Design review of a minibinder against pyridoxine/pyridoxamine 5'-phosphate oxidase

The target was pyridoxine/pyridoxamine 5'-phosphate oxidase from Sinomicrobium.

Target sequence: MNILDSIKNELRKAVTKPKHRFRYFSMATCGIHGHVRQRMLVLRDVADDFTLTAYTDSRSKKMTHLRENSEVSLLFFNPSKFIQITMTARVQVDNNEETILNLWNRIKPRSRKDYITELPPGTMIQDPSEIEHQDNIHYFTVLRLIPEKIEYVKLQKINHLRILFCREDHTWSSTYLVP

Starting binder: SREELFLFFSVMFPNVTPEQINQTLDAARAEARRRGEDPDDFHAVMEAYAYLASGGSGDKLPF

Predicted structure:
Amino acid sequence: MNILDSIKNELRKAVTKPKHRFRYFSMATCGIHGHVRQRMLVLRDVADDFTLTAYTDSRSKKMTHLRENSEVSLLFFNPSKFIQITMTARVQVDNNEETILNLWNRIKPRSRKDYITELPPGTMIQDPSEIEHQDNIHYFTVLRLIPEKIEYVKLQKINHLRILFCREDHTWSSTYLVP
Amino acid sequence: SREELFLFFSVMFPNVTPEQINQTLDAARAEARRRGEDPDDFHAVMEAYAYLASGGSGDKLPF
């Protein structure tokens, strides 16, 4: 198994293991004005082609940056093993309604409230289930993160390891870098 | 552990000061306690941080 396959497998473990240090990653976004913002996201899926999935709220400020510039920087870090993975990736919003509904229905009820709007006190409603469906679906957003470069750094006793992987069509090239 | 969490946040947010990281960890650990969870557990603290960062409690985090 090559190092890139090992990276993918570790990321897939983070999807299902809540204590895995790669479950939480940072995504840096930049609009056309050059100001960078970072937010932590939860890794939701890793596809065979290395496409990553994360969820977000369509009202969030990161969505403004992504509409202007879809290139992002991703950072994964394991503080126990001293492994850092950075990625240059392109972000696509998944607008498929069936996919969105299927993923929404799989989210634990406790977690769903992260994507809904709280109404002001005293707001009249006819059916709470009606509000939940409209608000939750409206703001729940699925991001597909498509990496084009992956940099792997591992701190070791003797020689630190630093490897750059670049996507070229349907393949990946690799090059050792000075750490 | 708190040391592991501190290192994790330091790497993930390199432009944030150590004082801001400690303030955020104090808040996230307190939220984990409010949830009946271990404030030294990495997962519990990260879930609490995610909740606070989304504005869930109204608390103002430095980042």

All structures and binding changes described here were predicted by computation, and none was measured.

The first step changed binder M to N at position 46 and Y to D at position 49, and was computed to be strongly unfavorable. Both original residues, on the binder's third helix, had packed against target M40, and M46 also against target Y24. The variant could not be placed on the target with confidence. Small polar side chains probably covered this hydrophobic surface poorly, though neither substitution was tried alone.

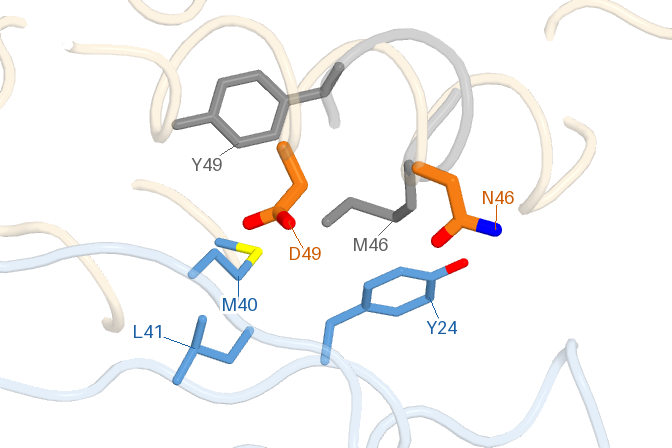
M to N at 46 and Y to D at 49, overlaid on the earlier pose near target Y24, M40 and L41, with old side chains gray, new ones orange and target residues blue. Here and below, any dashes link polar atoms that lie close in one sampled model; the text counts only contacts that most of the models share.

Next came G to E at position 58, in the fourth helix, which was computed to be favorable and gave a new best design so far. The glycine had made no steady contact, whereas the glutamate packed against target S60 and K61 and hydrogen-bonded to the K61 backbone. The pose shifted too. Binder R35 and E47 gained salt bridges to target D114 and R23, and binder Y49 a hydrogen bond to the target M40 backbone, while the first helix lost some contacts around target F77, P79 and S80. An acid plausibly suited this lysine-bearing region, but the repositioning may also have contributed.

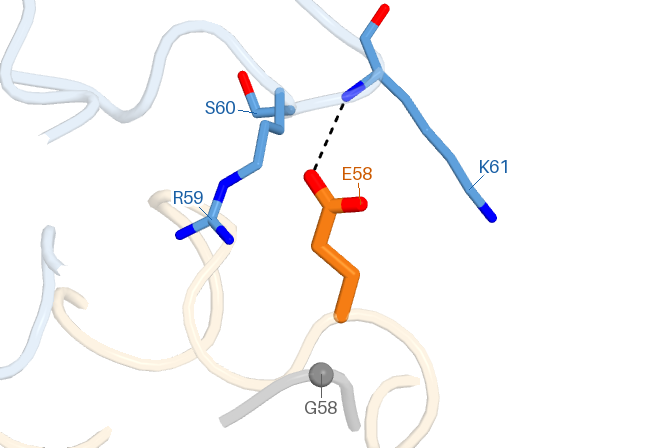
G to E at 58 beside target R59, S60 and K61, with the old binder overlaid on the new pose.

Substituting E to K at position 47 together with F to K at position 63 was computed to be highly unfavorable. Binder E47 had formed a salt bridge with target R23 and a hydrogen bond with target Y24, while the terminal F63 only grazed target R37 and Q38. No reliable pose emerged. Both lysines would have brought positive charge near target arginines, so repulsion was a possible cause.

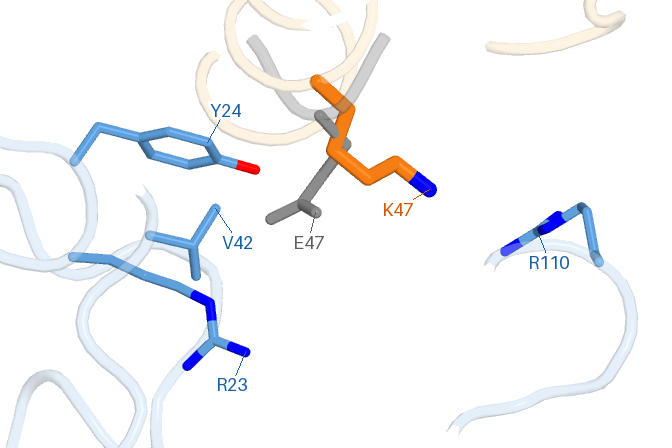
E to K at 47, with target R23, Y24, V42 and R110.

The fourth step paired F to P at position 42 with Y to F at position 49 and was computed to be very unfavorable. Binder F42 had rested on target R21, and Y49 had both packed on target M40 and hydrogen-bonded to its backbone. The variant's placement was uncertain. Proline may have disturbed the third helix, and phenylalanine lacks tyrosine's hydroxyl, but the two effects could not be separated.

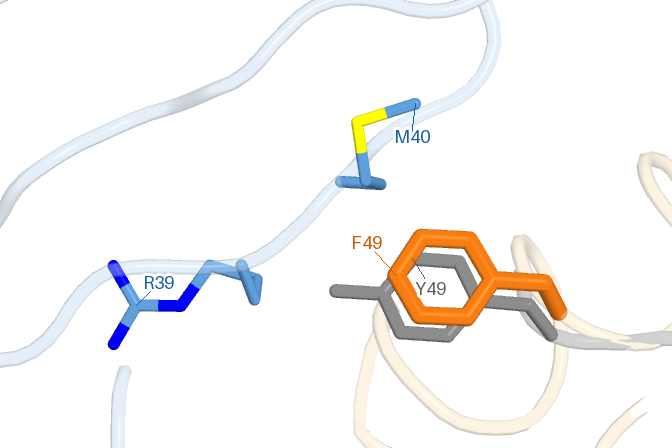
Y to F at 49, next to target R39 and M40.

On its own, M to I at position 12 was computed to be strongly unfavorable. This first-helix methionine had reached target F25, S26, M40 and L75, and with isoleucine the complex was no longer confidently predicted. Hydrophobicity alone seemed insufficient: the site probably needed a long, flexible chain, which a shorter, branched one could not mimic.

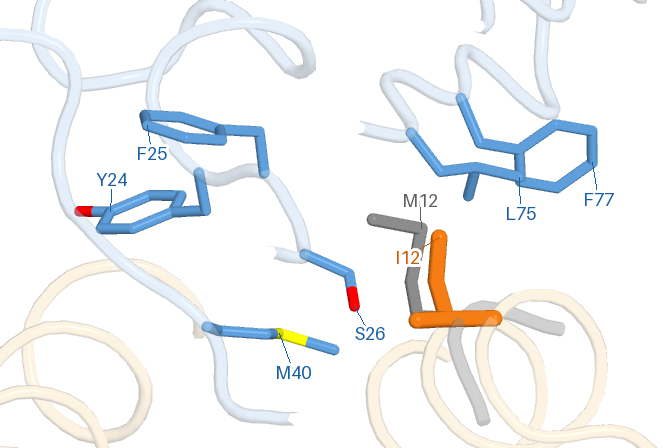
M to I at 12, among target Y24, F25, S26, M40, L75 and F77.

A change of F to W at position 9, also in the first helix, was computed to be unfavorable. Both rings packed on target M40, so the extra bulk found no new partner. The contacts did not explain the loss.

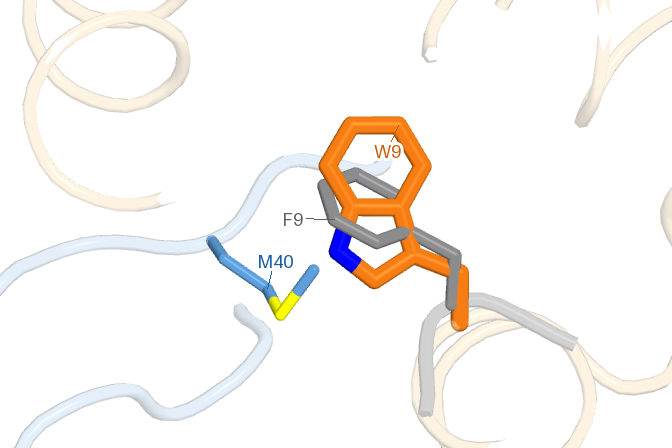
F to W at 9, beside target M40.

The seventh step combined V to M at position 11 with Y to L at position 51. It was computed to be favorable and became the best design so far. Valine had touched target F77, and methionine extended that packing to P79. In the third helix, tyrosine had lain against target D114, whereas leucine only brushed S111 and D114. Binder E58 gained a salt bridge with target R39 and binder F13 reached target S26, although binder F42 and H43 lost contacts with target R21 and Y24. Methionine's longer reach over a nonpolar patch was a plausible benefit, but the credit belonged to the pair.

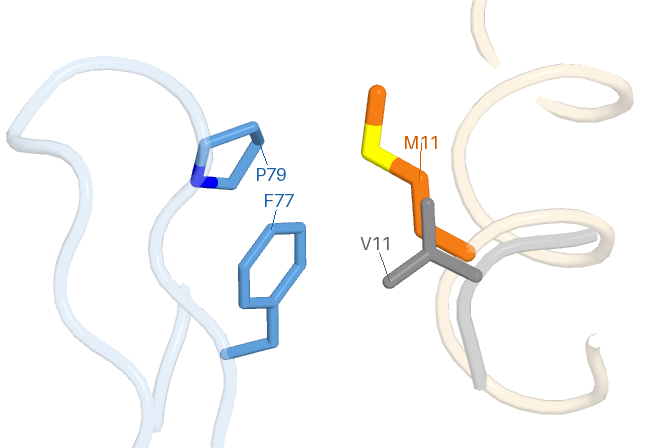
V to M at 11, with target F77 and P79.

Reversing a charge, R to E at position 35, was computed to be about neutral and was not kept. In the second helix, the arginine had formed a salt bridge with target D114 while sitting close to the like-charged target R110. Glutamate paired with R110 instead, apparently trading one salt bridge for another.

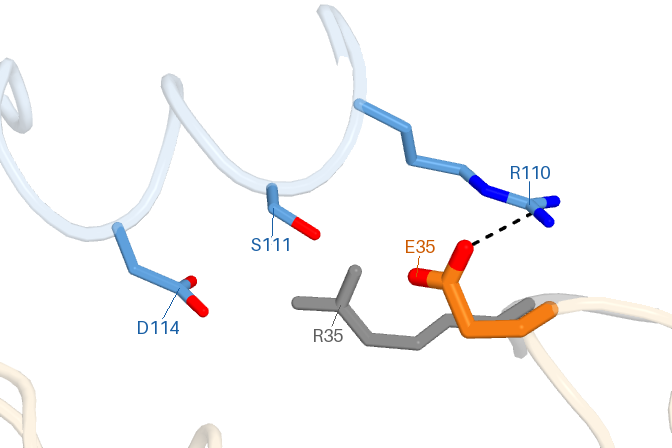
R to E at 35, near target R110, S111 and D114.

For F to Y at position 9, the computed effect was unfavorable. Tyrosine packed on target M40 as phenylalanine had. Elsewhere a few packing contacts appeared and binder E58 lost its hydrogen bond to the target K61 backbone, which gave no clear explanation. Taken with tryptophan, the result suggested that this position preferred the smaller, wholly nonpolar ring.

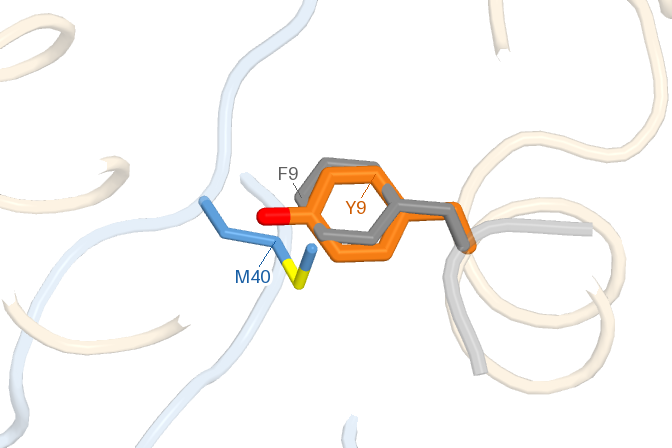
F to Y at 9, beside target M40.

The tenth step, E to V at position 4 with F to W at position 63, was computed to be highly unfavorable. Binder E4, early in the first helix, had formed a salt bridge with target R21, and F63 had only light contact with target R37 and Q38. The variant had no dependable pose. Valine could not preserve the charge pair, though the bulkier terminal ring may also have mattered.

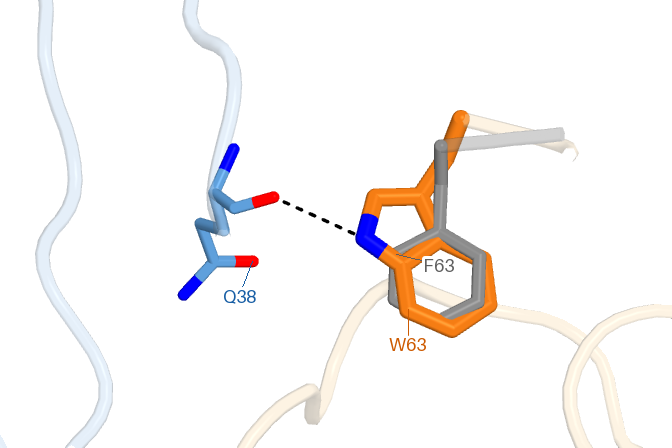
F to W at 63, beside target Q38.

Enlarging a first-helix ring, F to W at position 8, was computed to be strongly unfavorable. Phenylalanine had packed on target M40, and tryptophan touched R21, F77 and P79 as well. The wider contact did not account for the outcome; the large ring may have crowded the site.

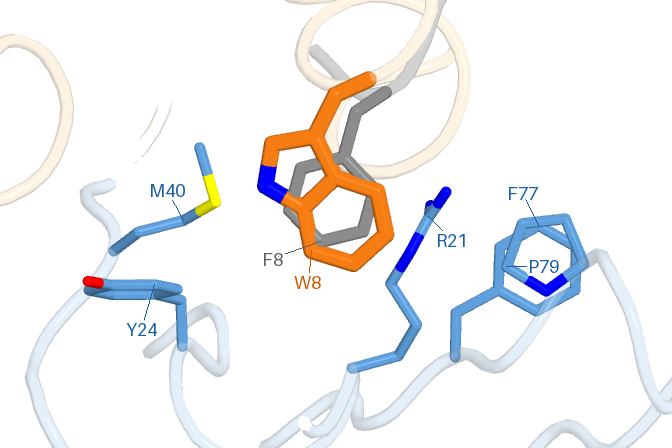
F to W at 8, among target R21, Y24, M40, F77 and P79.

Together, M to L at position 12 and S to Q at position 54 were computed to be very unfavorable, and the binder's position became uncertain. Binder M12 had been nestled among target F25, S26, M40 and L75, while S54, in the third helix, made backbone hydrogen bonds with target T56, D57 and K62. Leucine may have fitted poorly, as isoleucine seemed to, but glutamine could equally have disrupted that close backbone approach.

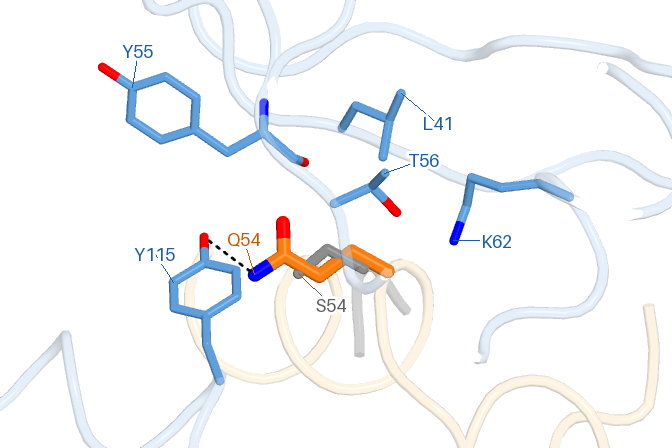
S to Q at 54, with target L41, Y55, T56, K62 and Y115.

The loop substitution E to F at position 37 was computed to make little difference and was not carried forward. A salt bridge with target R110 gave way to a glancing contact, and binder F42 regained its packing on target R21. That salt bridge therefore appeared dispensable.

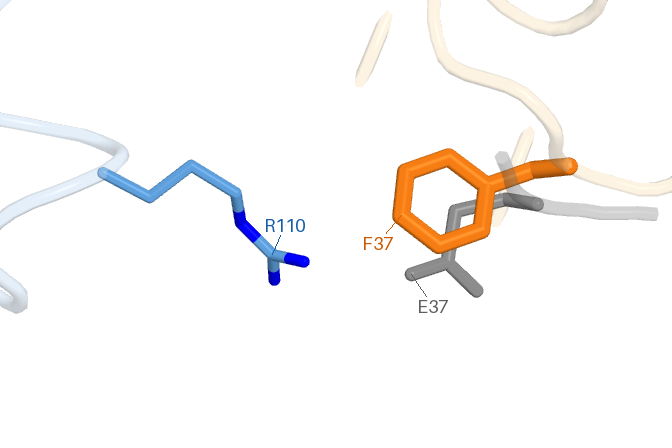
E to F at 37, next to target R110.

In the fourteenth step, M to Q at position 11 and F to S at position 13 were computed to be strongly unfavorable. Glutamine retained methionine's contacts with target F77 and P79. Binder F13, in the loop after the first helix, had packed across target S26, Q38, R39 and M40, whereas serine made only a hydrogen bond to Q38. Losing the ring was a likely cause, although a polar amide on the F77 patch may have added to it.

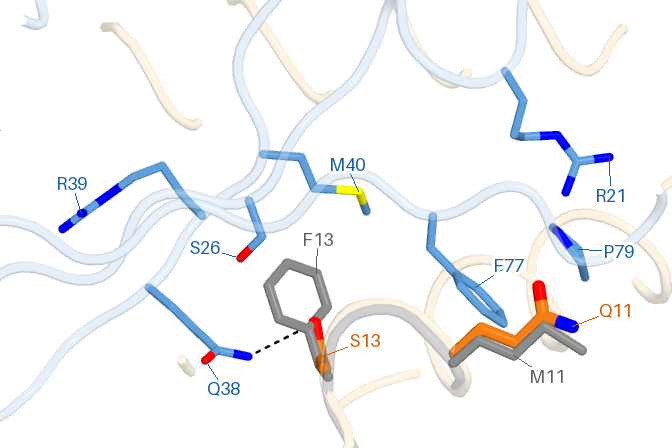
M to Q at 11 and F to S at 13, with target R21, S26, Q38, R39, M40, F77 and P79.

Introducing two leucines, E to L at position 47 and Y to L at position 49, was computed to be highly unfavorable. No trustworthy pose was obtained. Leucine could reproduce neither the polar bonds from binder E47 to target R23 and Y24 nor the side-chain hydrogen bonding of Y49 at target M40, and either loss could have been responsible.

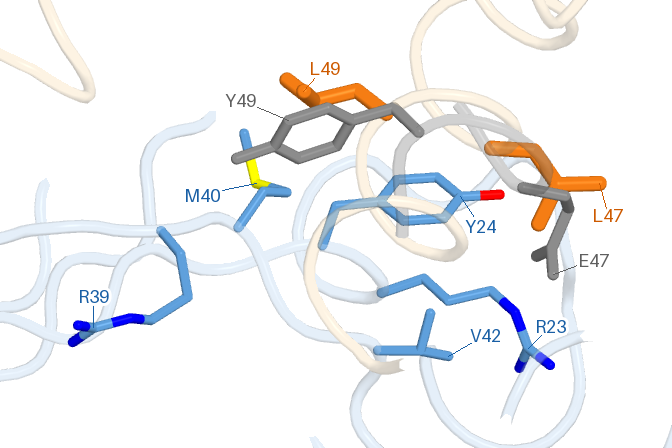
E to L at 47 and Y to L at 49, near target R23, Y24, R39, M40 and V42.

The combination of E to I at position 47 and A to W at position 53 was computed to be very unfavorable, also without a confident placement. Isoleucine removed the acid facing target R23. Binder A53, in the third helix, had packed on target R39 and made a backbone hydrogen bond to target K62, so there may have been no room for tryptophan.

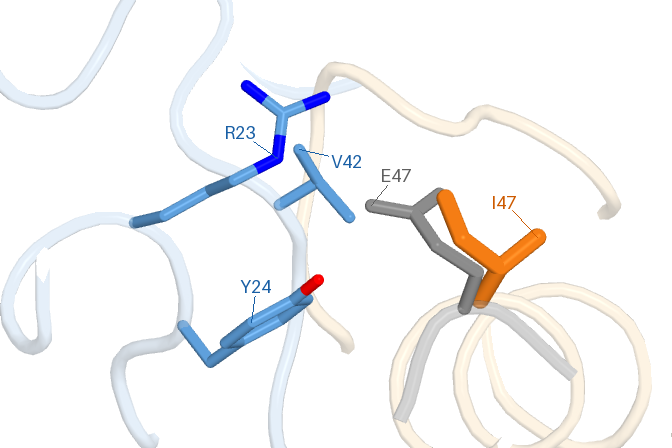
E to I at 47, overlaid on the earlier pose beside target R23, Y24 and V42.

The seventeenth step made E to L at position 37 and G to Y at position 56. Computed to be favorable, it became the best design so far. Leucine gave up the salt bridge with target R110 and had no steady partner. In the fourth helix, glycine had only skimmed target D57, while tyrosine packed on target R59. Binder A50 gained packing on target Y24 and binder D59 a hydrogen bond to the target K61 backbone, but binder E47 lost its polar bonds to target R23 and Y24. Aromatic rings often lie well against arginine, and phenylalanine at 37 had been neutral, so tyrosine was the likelier contributor, though it was not tested alone.

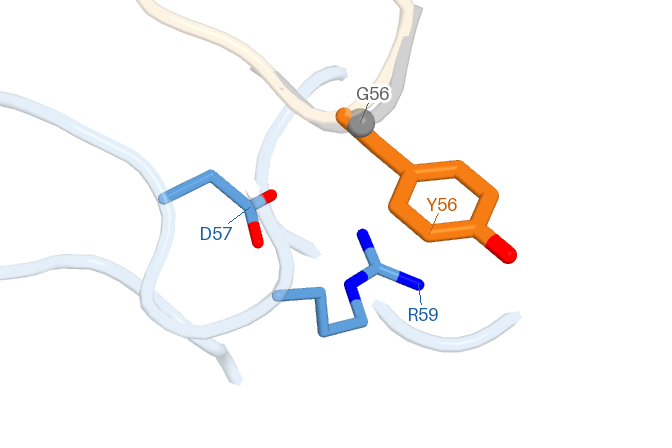
G to Y at 56, with target D57 and R59.

Changing E to L at position 4 along with M to V at position 46 was computed to be strongly unfavorable, and the pose could not be predicted with confidence. Leucine could not keep binder E4's salt bridge with target R21, and valine was probably too short to span target Y24 and M40 as methionine had. Their separate costs remained unknown.

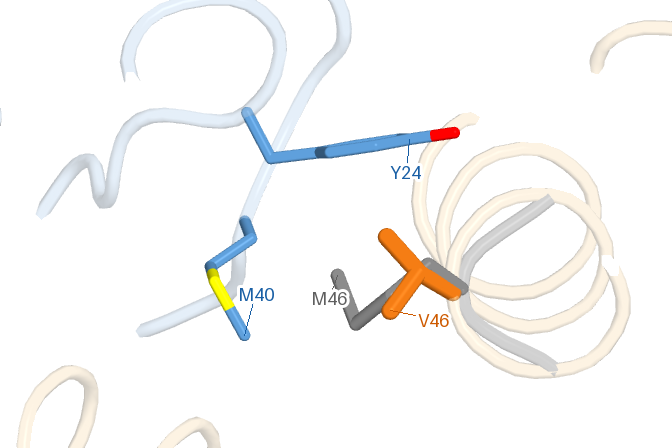
M to V at 46, overlaid on the earlier pose near target Y24 and M40.

The best design overall came from step seventeen and carried V to M at 11, E to L at 37, Y to L at 51, G to Y at 56 and G to E at 58. Its interface was confidently modelled, and its predicted binding was far more favorable than that of the starting binder.

Final binder: SREELFLFFSMMFPNVTPEQINQTLDAARAEARRRGLDPDDFHAVMEAYALLASGYSEDKLPF

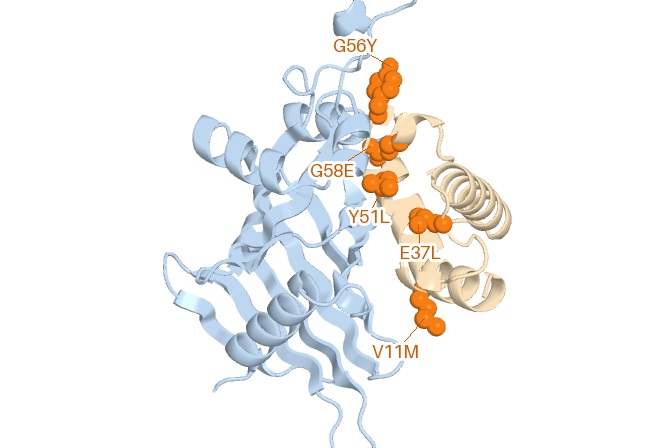
The whole final complex, with the target pale blue, the binder pale orange and side chains that differ from the start as orange spheres.

The predictions favored a closely fitted hydrophobic cluster around target M40, made of binder F8, F9, M12, F13, M46 and Y49, with M11 extending it over target F77 and P79. Single substitutions supported phenylalanine at 8 and 9 and methionine at 12. The case for an aromatic ring at 13, methionine at 11 and 46, tyrosine at 49 and small residues at 53 and 54 rested on paired changes.

Around that cluster, the predictions favored side chains suited to the target's basic residues: glutamate at 58 for target R39 and K62 and, less certainly, tyrosine at 56 against target R59 and glutamate at 4 for target R21. Every pair that replaced binder E47 fared badly, although its salt bridge was absent from the final model. Positions 35 and 37 were tolerant. The changes to avoid, on these predictions, were larger rings at 8 and 9, branched replacements for M12, and small polar residues in the cluster around target M40.